User: How does an antibody grip a helical surface crowded with glutamates, with basic side chains and exposed leucines alongside? The target is a nucleotidyltransferase substrate binding protein.

Target: MEKLVQKLNDLKKAFKTLDEIINEDYSVIVRDATIQRFEYTFEILWKTIKEYLEKVEYVPCNSPKSCFREALREGLLSEEEAELCLEMLED

Starting antibody Fv: VH: QVHLVQSGSELKKPGASVKVSCKASGYTLKYKLVKWVRQAPGQGLEWMGWIYPSLDDEAYAQGFTGRFVFSLDTSVDTAFLEISSLKTEDTGIYYCATHSGRKDSNGHLLEGGMDVWGRGTLVTVSS VL: QSVLTQPPSASGTPGQSVNISCSGSSSIIGGNYVYWYQQLPGTAPKLLIYRDDLRPSGVPDRFSGSKSDTSASLAISGLRSEDEADYYCATALVKNLRILFGGGTKLTVL

Reply: It has to cover the hydrophobic side chains while giving partners to the charges it takes out of water. The structures here are modelled, and every binding outcome is a prediction from them rather than a measurement. H: and L: mark the binder's heavy and light chains, and target residues have no prefix. Numbering runs sequentially along each chain. Each candidate is built on, and compared with, the best so far, called the working design.

User: Do H:Y31W, H:E58G and H:T98S make it bind better?

Reply: No, predicted binding is worse. In the starting design, H:Tyr31 lies against Leu86 and Glu87 and hydrogen-bonds to Glu90, the H:Glu58 backbone bonds to Arg73, and H:Thr98 has no lasting contact. The candidate cannot be placed reliably, so the cause is unclear.

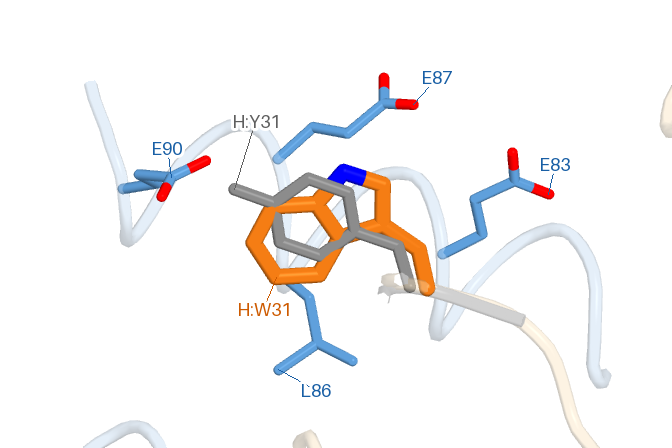
H:Y31W near Leu86, Glu87 and Glu90, with the old side chain gray, the new one orange and target residues blue. In every panel, a dashed line is a polar contact in that particular model; some don't hold up in repeat predictions, and the text doesn't count them.

User: Is it correct that H:K32A with H:R102F outperforms the working design?

Reply: Incorrect; it is predicted to underperform. H:Lys32 and H:Arg102 form salt bridges with Glu83 and Glu87, respectively. No dependable pose emerges, but removing positive charges facing an acidic helix is a plausible cost.

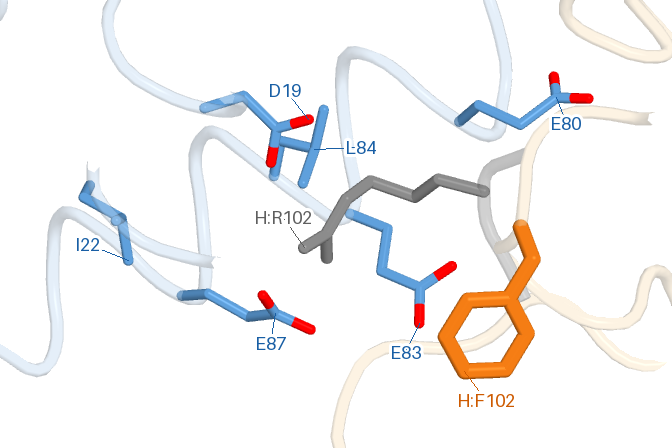
H:R102F beside Glu80, Leu84 and Glu87.

User: I'm deciding whether to order H:H99S, H:K103R and L:V94K together. Better or worse?

Reply: Better; predicted binding improves, and this becomes the working design. H:His99 touches Glu79 and bonds to Glu83, whereas the smaller serine bonds to Glu80. The salt bridge from H:103 moves from Asp19 to Glu20. L:Lys94 only grazes Gly75, where valine rested, and H:Tyr31 loses its Glu90 bond. No single replacement can take the credit.

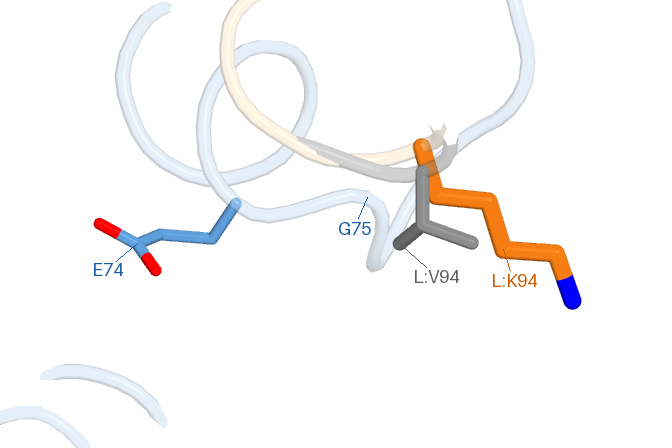
L:V94K beside Glu74 and Gly75.

User: Suppose someone swaps in H:L33E, H:D57N and L:K95R. Is that an upgrade?

Reply: No, a large predicted downgrade, with no reliable pose. H:Leu33 sits against Glu79, so a glutamate there may be repelled. Asparagine also removes the charge that pairs H:Asp57 with Arg73, while arginine keeps the charge but alters the shape of L:Lys95, the partner of Glu74.

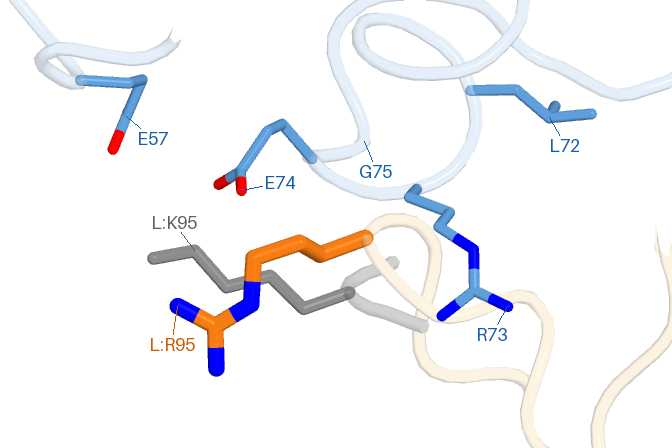
L:K95R near Arg73 and Glu74, laid onto the working design's pose.

User: Would H:E58A, H:L110W and H:E111D be a gain or a loss?

Reply: Neither, in the predictions, so the working design stays. H:Ala58 keeps the backbone bond to Arg73, which evidently needs no glutamate. Tryptophan at H:110 only brushes Glu80, as leucine does. H:Asp111 loses a backbone bond to Glu80 and still holds a negative charge near it.

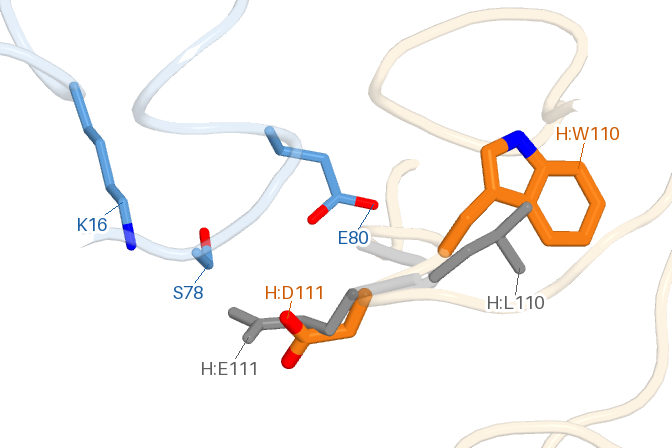
H:E111D and H:L110W near Lys16, Ser78 and Glu80.

User: Is it true that H:L33M, H:Y52M and L:L97Q leave binding unaffected?

Reply: No, predicted binding rises, and all three carry forward. L:Gln97 keeps leucine's contact with Leu72 and adds hydrogen bonds to the backbones of Leu72 and Leu77. H:Met33 reaches Leu72 as well as Glu79, while H:Met52 trades tyrosine's Leu72 and Leu86 contacts for Ala82. Flexible packing and an amide that satisfies exposed backbone may both contribute.

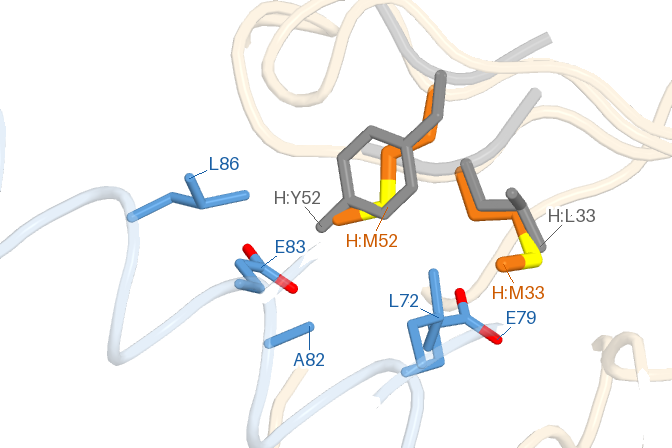
H:Y52M and H:L33M near Leu72, Glu79 and Ala82.

User: Do H:Y31G, H:L109R and H:E111G improve binding?

Reply: No, it is predicted to weaken. H:Arg109 gains salt bridges to Asp19 and Glu87 where leucine hardly meets the target. However, H:Gly31 gives up the ring's broad contact and its Glu90 bond, H:Gly111 loses the backbone bond to Glu80, and H:Arg102 no longer pairs with Glu87. Those losses seem to dominate.

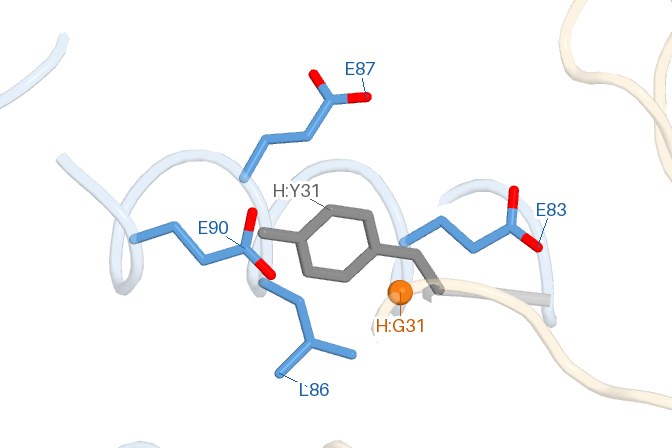
H:Y31G beside Glu83, Leu86, Glu87 and Glu90.

User: Is it correct that H:R103Y with L:N96I beats the working design?

Reply: Incorrect; predicted performance is on par, and neither is kept. H:Tyr103 exchanges the Glu20 salt bridge for contact with Lys16. L:Ile96 loses the side-chain bond to Arg73 but retains the backbone one. New packing elsewhere may compensate.

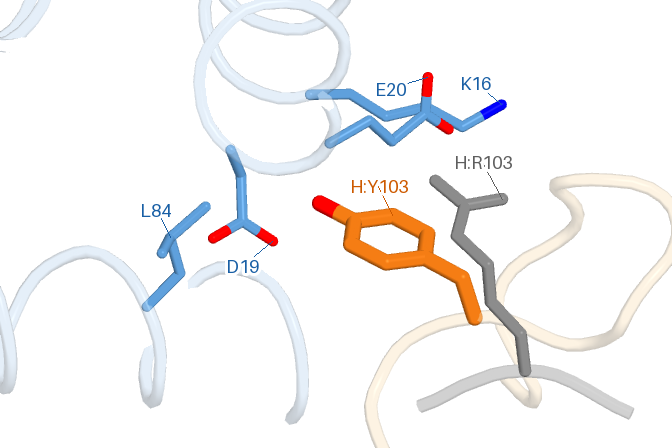
H:R103Y near Lys16, Asp19 and Glu20.

User: If I order H:M52K, H:S54I and L:N96L, should I expect better or worse binding?

Reply: Far worse, by prediction, and the candidate finds no convincing pose. Lysine puts a charge where H:Met52 meets Ala82, isoleucine may crowd the turn where the H:Ser54 backbone bonds to Lys65, and leucine cannot make the side-chain bond from L:Asn96 to Arg73. Which matters most is unresolved.

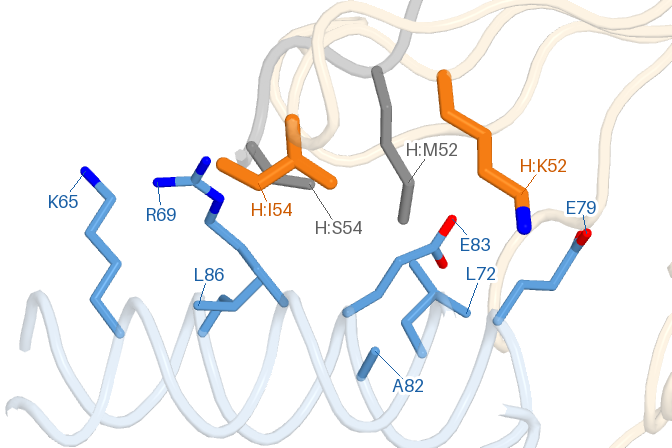
H:S54I and H:M52K near Lys65, Ala82 and Leu86.

User: Would swapping in H:W50M and L:N96G be an upgrade?

Reply: No, a predicted downgrade. H:Trp50 rests on Leu72, while methionine makes no steady contact. L:Gly96 keeps only its backbone bond to Arg73. H:Met33 also loses Leu72 and L:Gln97 its Leu77 bond, suggesting that the whole patch loosens.

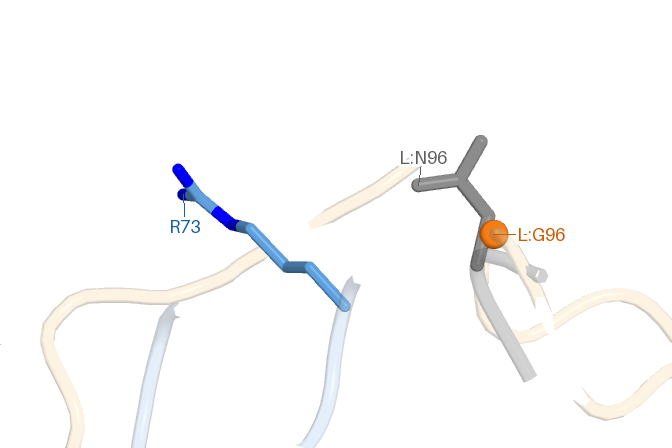
L:N96G beside Arg73.

User: Are H:E111Q and H:G112Y a gain or a loss?

Reply: A predicted gain, and both join the working design. H:Gln111 trades a backbone bond to Glu80 for a bond to Ser78 and packing against Glu80 and Glu81. Shedding a negative charge plausibly lets the loop settle among these acids. H:Tyr112 keeps glycine's backbone bond to Glu80, and H:Ser99 engages Glu79 and Glu80, although H:Arg102 and H:Arg103 lose their bridges to Glu87 and Glu20. The two replacements' shares cannot be separated.

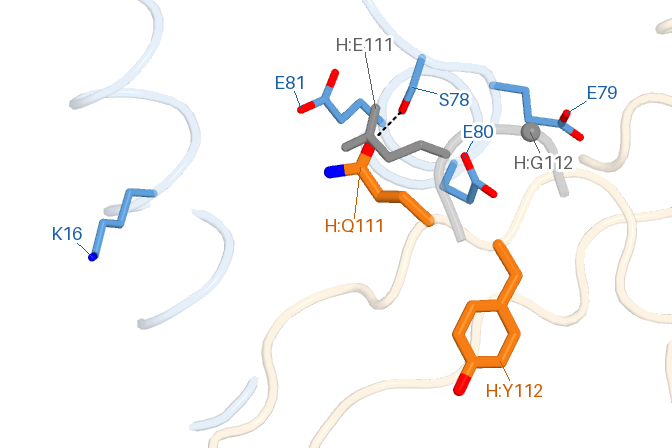
H:E111Q and H:G112Y near Ser78, Glu80 and Glu81.

User: Is binding unaffected by H:L55F, H:D56A and H:L109T?

Reply: No, it is predicted to drop sharply. Phenylalanine touches more of the target than H:Leu55 but loses the backbone bond to Arg69. Alanine removes the salt bridge from H:Asp56 to Lys65, and H:Thr109 no longer reaches Glu81. Wider hydrophobic contact apparently fails to repay these losses.

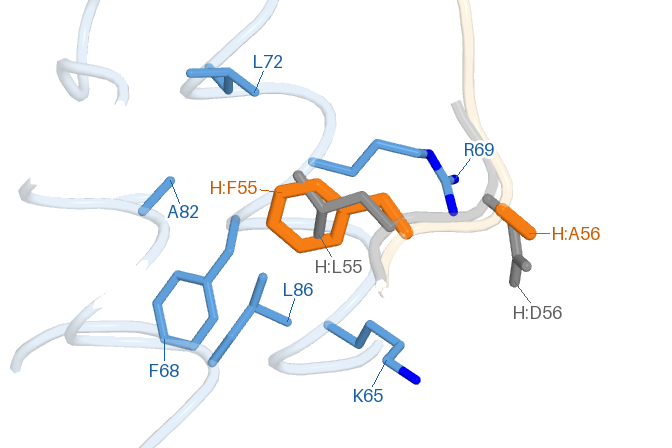
H:L55F and H:D56A near Lys65, Phe68 and Arg69.

User: Does the candidate with H:D56N, H:G113V and L:R51Q bind better?

Reply: No, predicted binding is much worse. Asparagine resembles H:Asp56 in size but loses the Lys65 pairing. H:Val113 keeps the backbone bond to Glu80, yet H:Ser99 loses its own bond there, perhaps through crowding. L:Gln51 gives up only a glancing contact with Ser78.

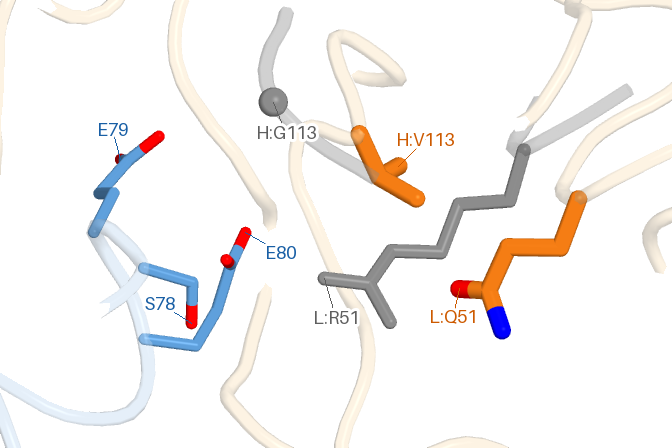
H:G113V and L:R51Q near Ser78, Glu79 and Glu80.

User: Is it correct that H:S54G, L:L93E and L:Q97N outperform the working design?

Reply: Incorrect; they are predicted to underperform badly, with no trustworthy pose. Asparagine may be too short for the bonds L:Gln97 makes to Leu72 and Leu77, and glycine may loosen the H:Ser54 turn at Lys65. L:Leu93 has no steady contact, but glutamate adds negative charge against an acidic target.

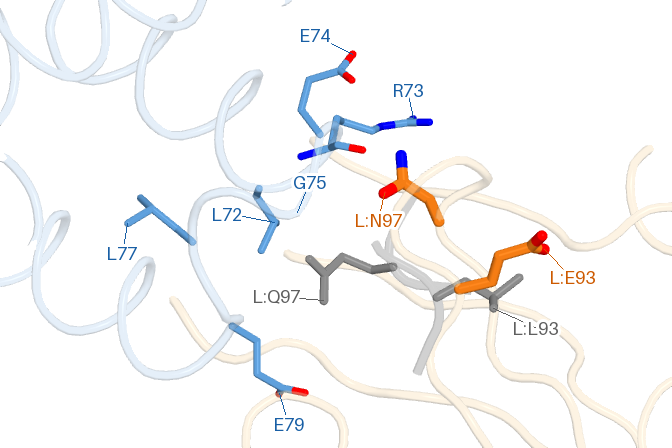
L:Q97N and L:L93E near Leu72, Leu77 and Glu79, laid onto the working design's pose.

User: I'm considering ordering H:S54T, H:D56G and L:R51V. Better or worse?

Reply: Worse; predicted binding drops steeply, and the placement is uncertain. Glycine cannot supply the charge H:Asp56 offers Lys65, and branching at H:54 may disturb its backbone bond to the same lysine. The faint contact between L:Arg51 and Ser78 explains little.

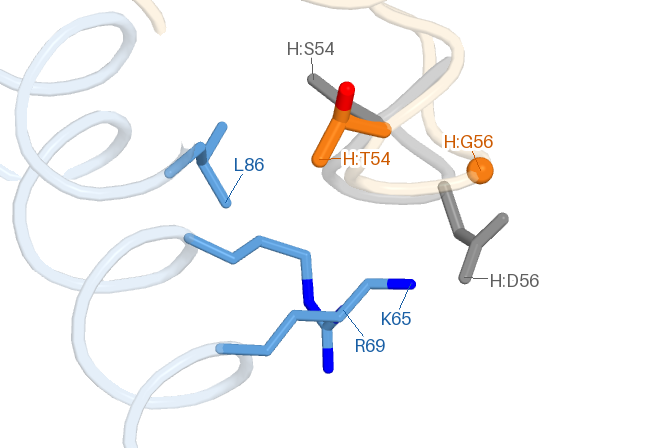
H:S54T and H:D56G near Lys65 and Arg69, laid onto the working design's pose.

User: Suppose H:G113L and L:K95Q go in. An upgrade?

Reply: No, a large predicted downgrade, without a settled pose. Glutamine cannot form the salt bridge from L:Lys95 to Glu74, and leucine may not fit where the H:Gly113 backbone approaches Glu80.

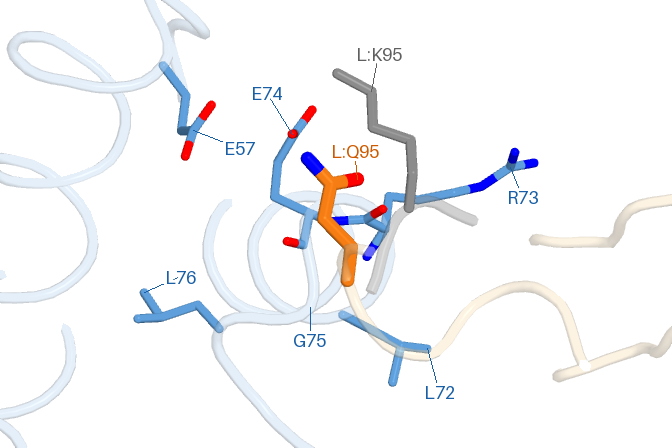
L:K95Q near Glu57 and Glu74, laid onto the working design's pose.

User: Would H:D56L, H:L109R and L:K94Q be a gain or a loss?

Reply: A large predicted loss. H:Leu56 abandons Lys65 and only skims Arg69, while neighbouring H:Leu55 loses its backbone bond to that arginine. L:Gln94 lacks the backbone bond to Gly75 that lysine makes in the working design. H:Arg109 trades packing on Glu80 and Glu81 for an Asp19 salt bridge, apparently too little compensation.

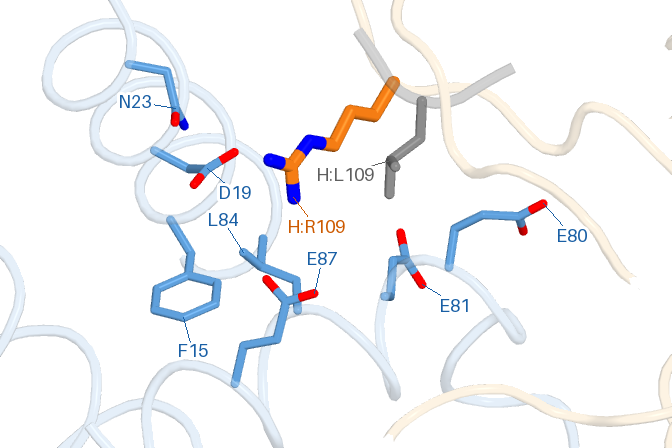
H:L109R near Asp19, Glu80 and Glu81.

User: Is it true that H:L55G, H:D57L and H:G113N leave binding unchanged?

Reply: No, predicted binding falls a long way. Glycine strips away the packing of H:Leu55 against Phe68, Arg69, Leu72 and Leu86. H:Leu57 still touches Arg69 but cannot pair with Arg73, and H:Asn113 loses the backbone bond to Glu80. Each could contribute.

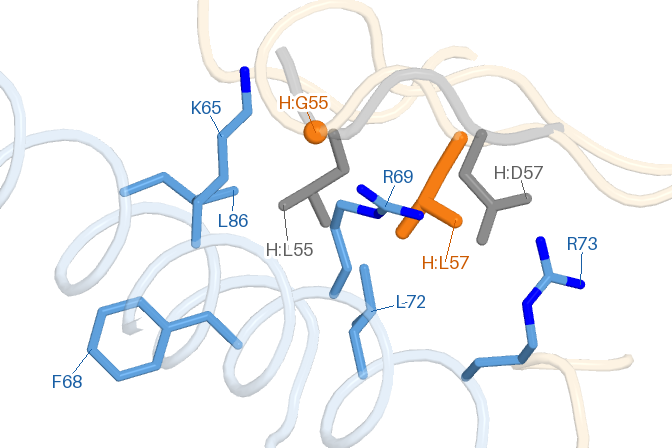
H:L55G and H:D57L near Phe68, Arg69, Leu72 and Arg73.

User: Which design is best overall, and what does this target want?

Reply: The best carries H:L33M, H:Y52M, H:H99S, H:K103R, H:E111Q, H:G112Y, L:V94K and L:L97Q. It is predicted to bind far better than the start, with moderate confidence in its interface.

Final sequence: VH: QVHLVQSGSELKKPGASVKVSCKASGYTLKYKMVKWVRQAPGQGLEWMGWIMPSLDDEAYAQGFTGRFVFSLDTSVDTAFLEISSLKTEDTGIYYCATSSGRRDSNGHLLQYGMDVWGRGTLVTVSS VL: QSVLTQPPSASGTPGQSVNISCSGSSSIIGGNYVYWYQQLPGTAPKLLIYRDDLRPSGVPDRFSGSKSDTSASLAISGLRSEDEADYYCATALKKNQRILFGGGTKLTVL

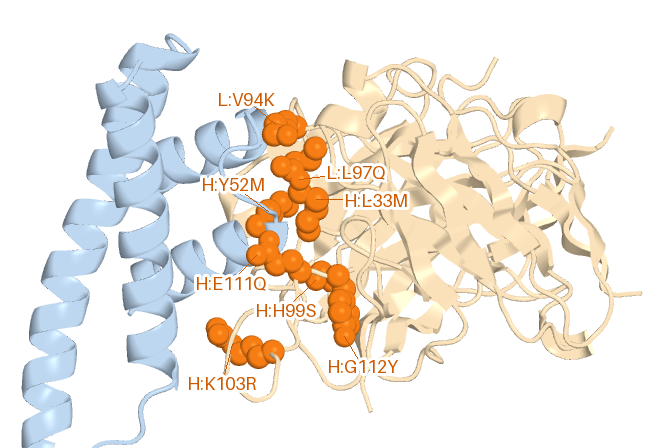
The final complex, with the target pale blue, the binder pale orange and side chains that differ from the start as orange spheres.

Because the replacements come in groups, the lessons for single positions are inferences. The predictions favor matching charge locally. Lysines at H:30, H:32, H:35 and L:95 meet Glu90, Glu83, Glu79 and Glu74, while H:Asp56 and H:Asp57 answer Lys65 and Arg73. Every candidate lacking either aspartate fares far worse.

Across Leu72, Ala82 and Leu86, they favor packing by H:Tyr31, H:Leu55 and methionines at H:33 and H:52, with H:Trp50 against Arg73. Neutral polar side chains suit the target's loop and the acids that follow it: L:Gln97 reaches exposed backbone, H:Gln111 bonds to Ser78 and H:Ser99 to Glu80.

They argue against acids facing Glu79 or Glu80, bulk at H:Gly113, shortening L:Gln97, replacing L:Lys95, and reshaping the turn from H:Ser54 to H:Asp57.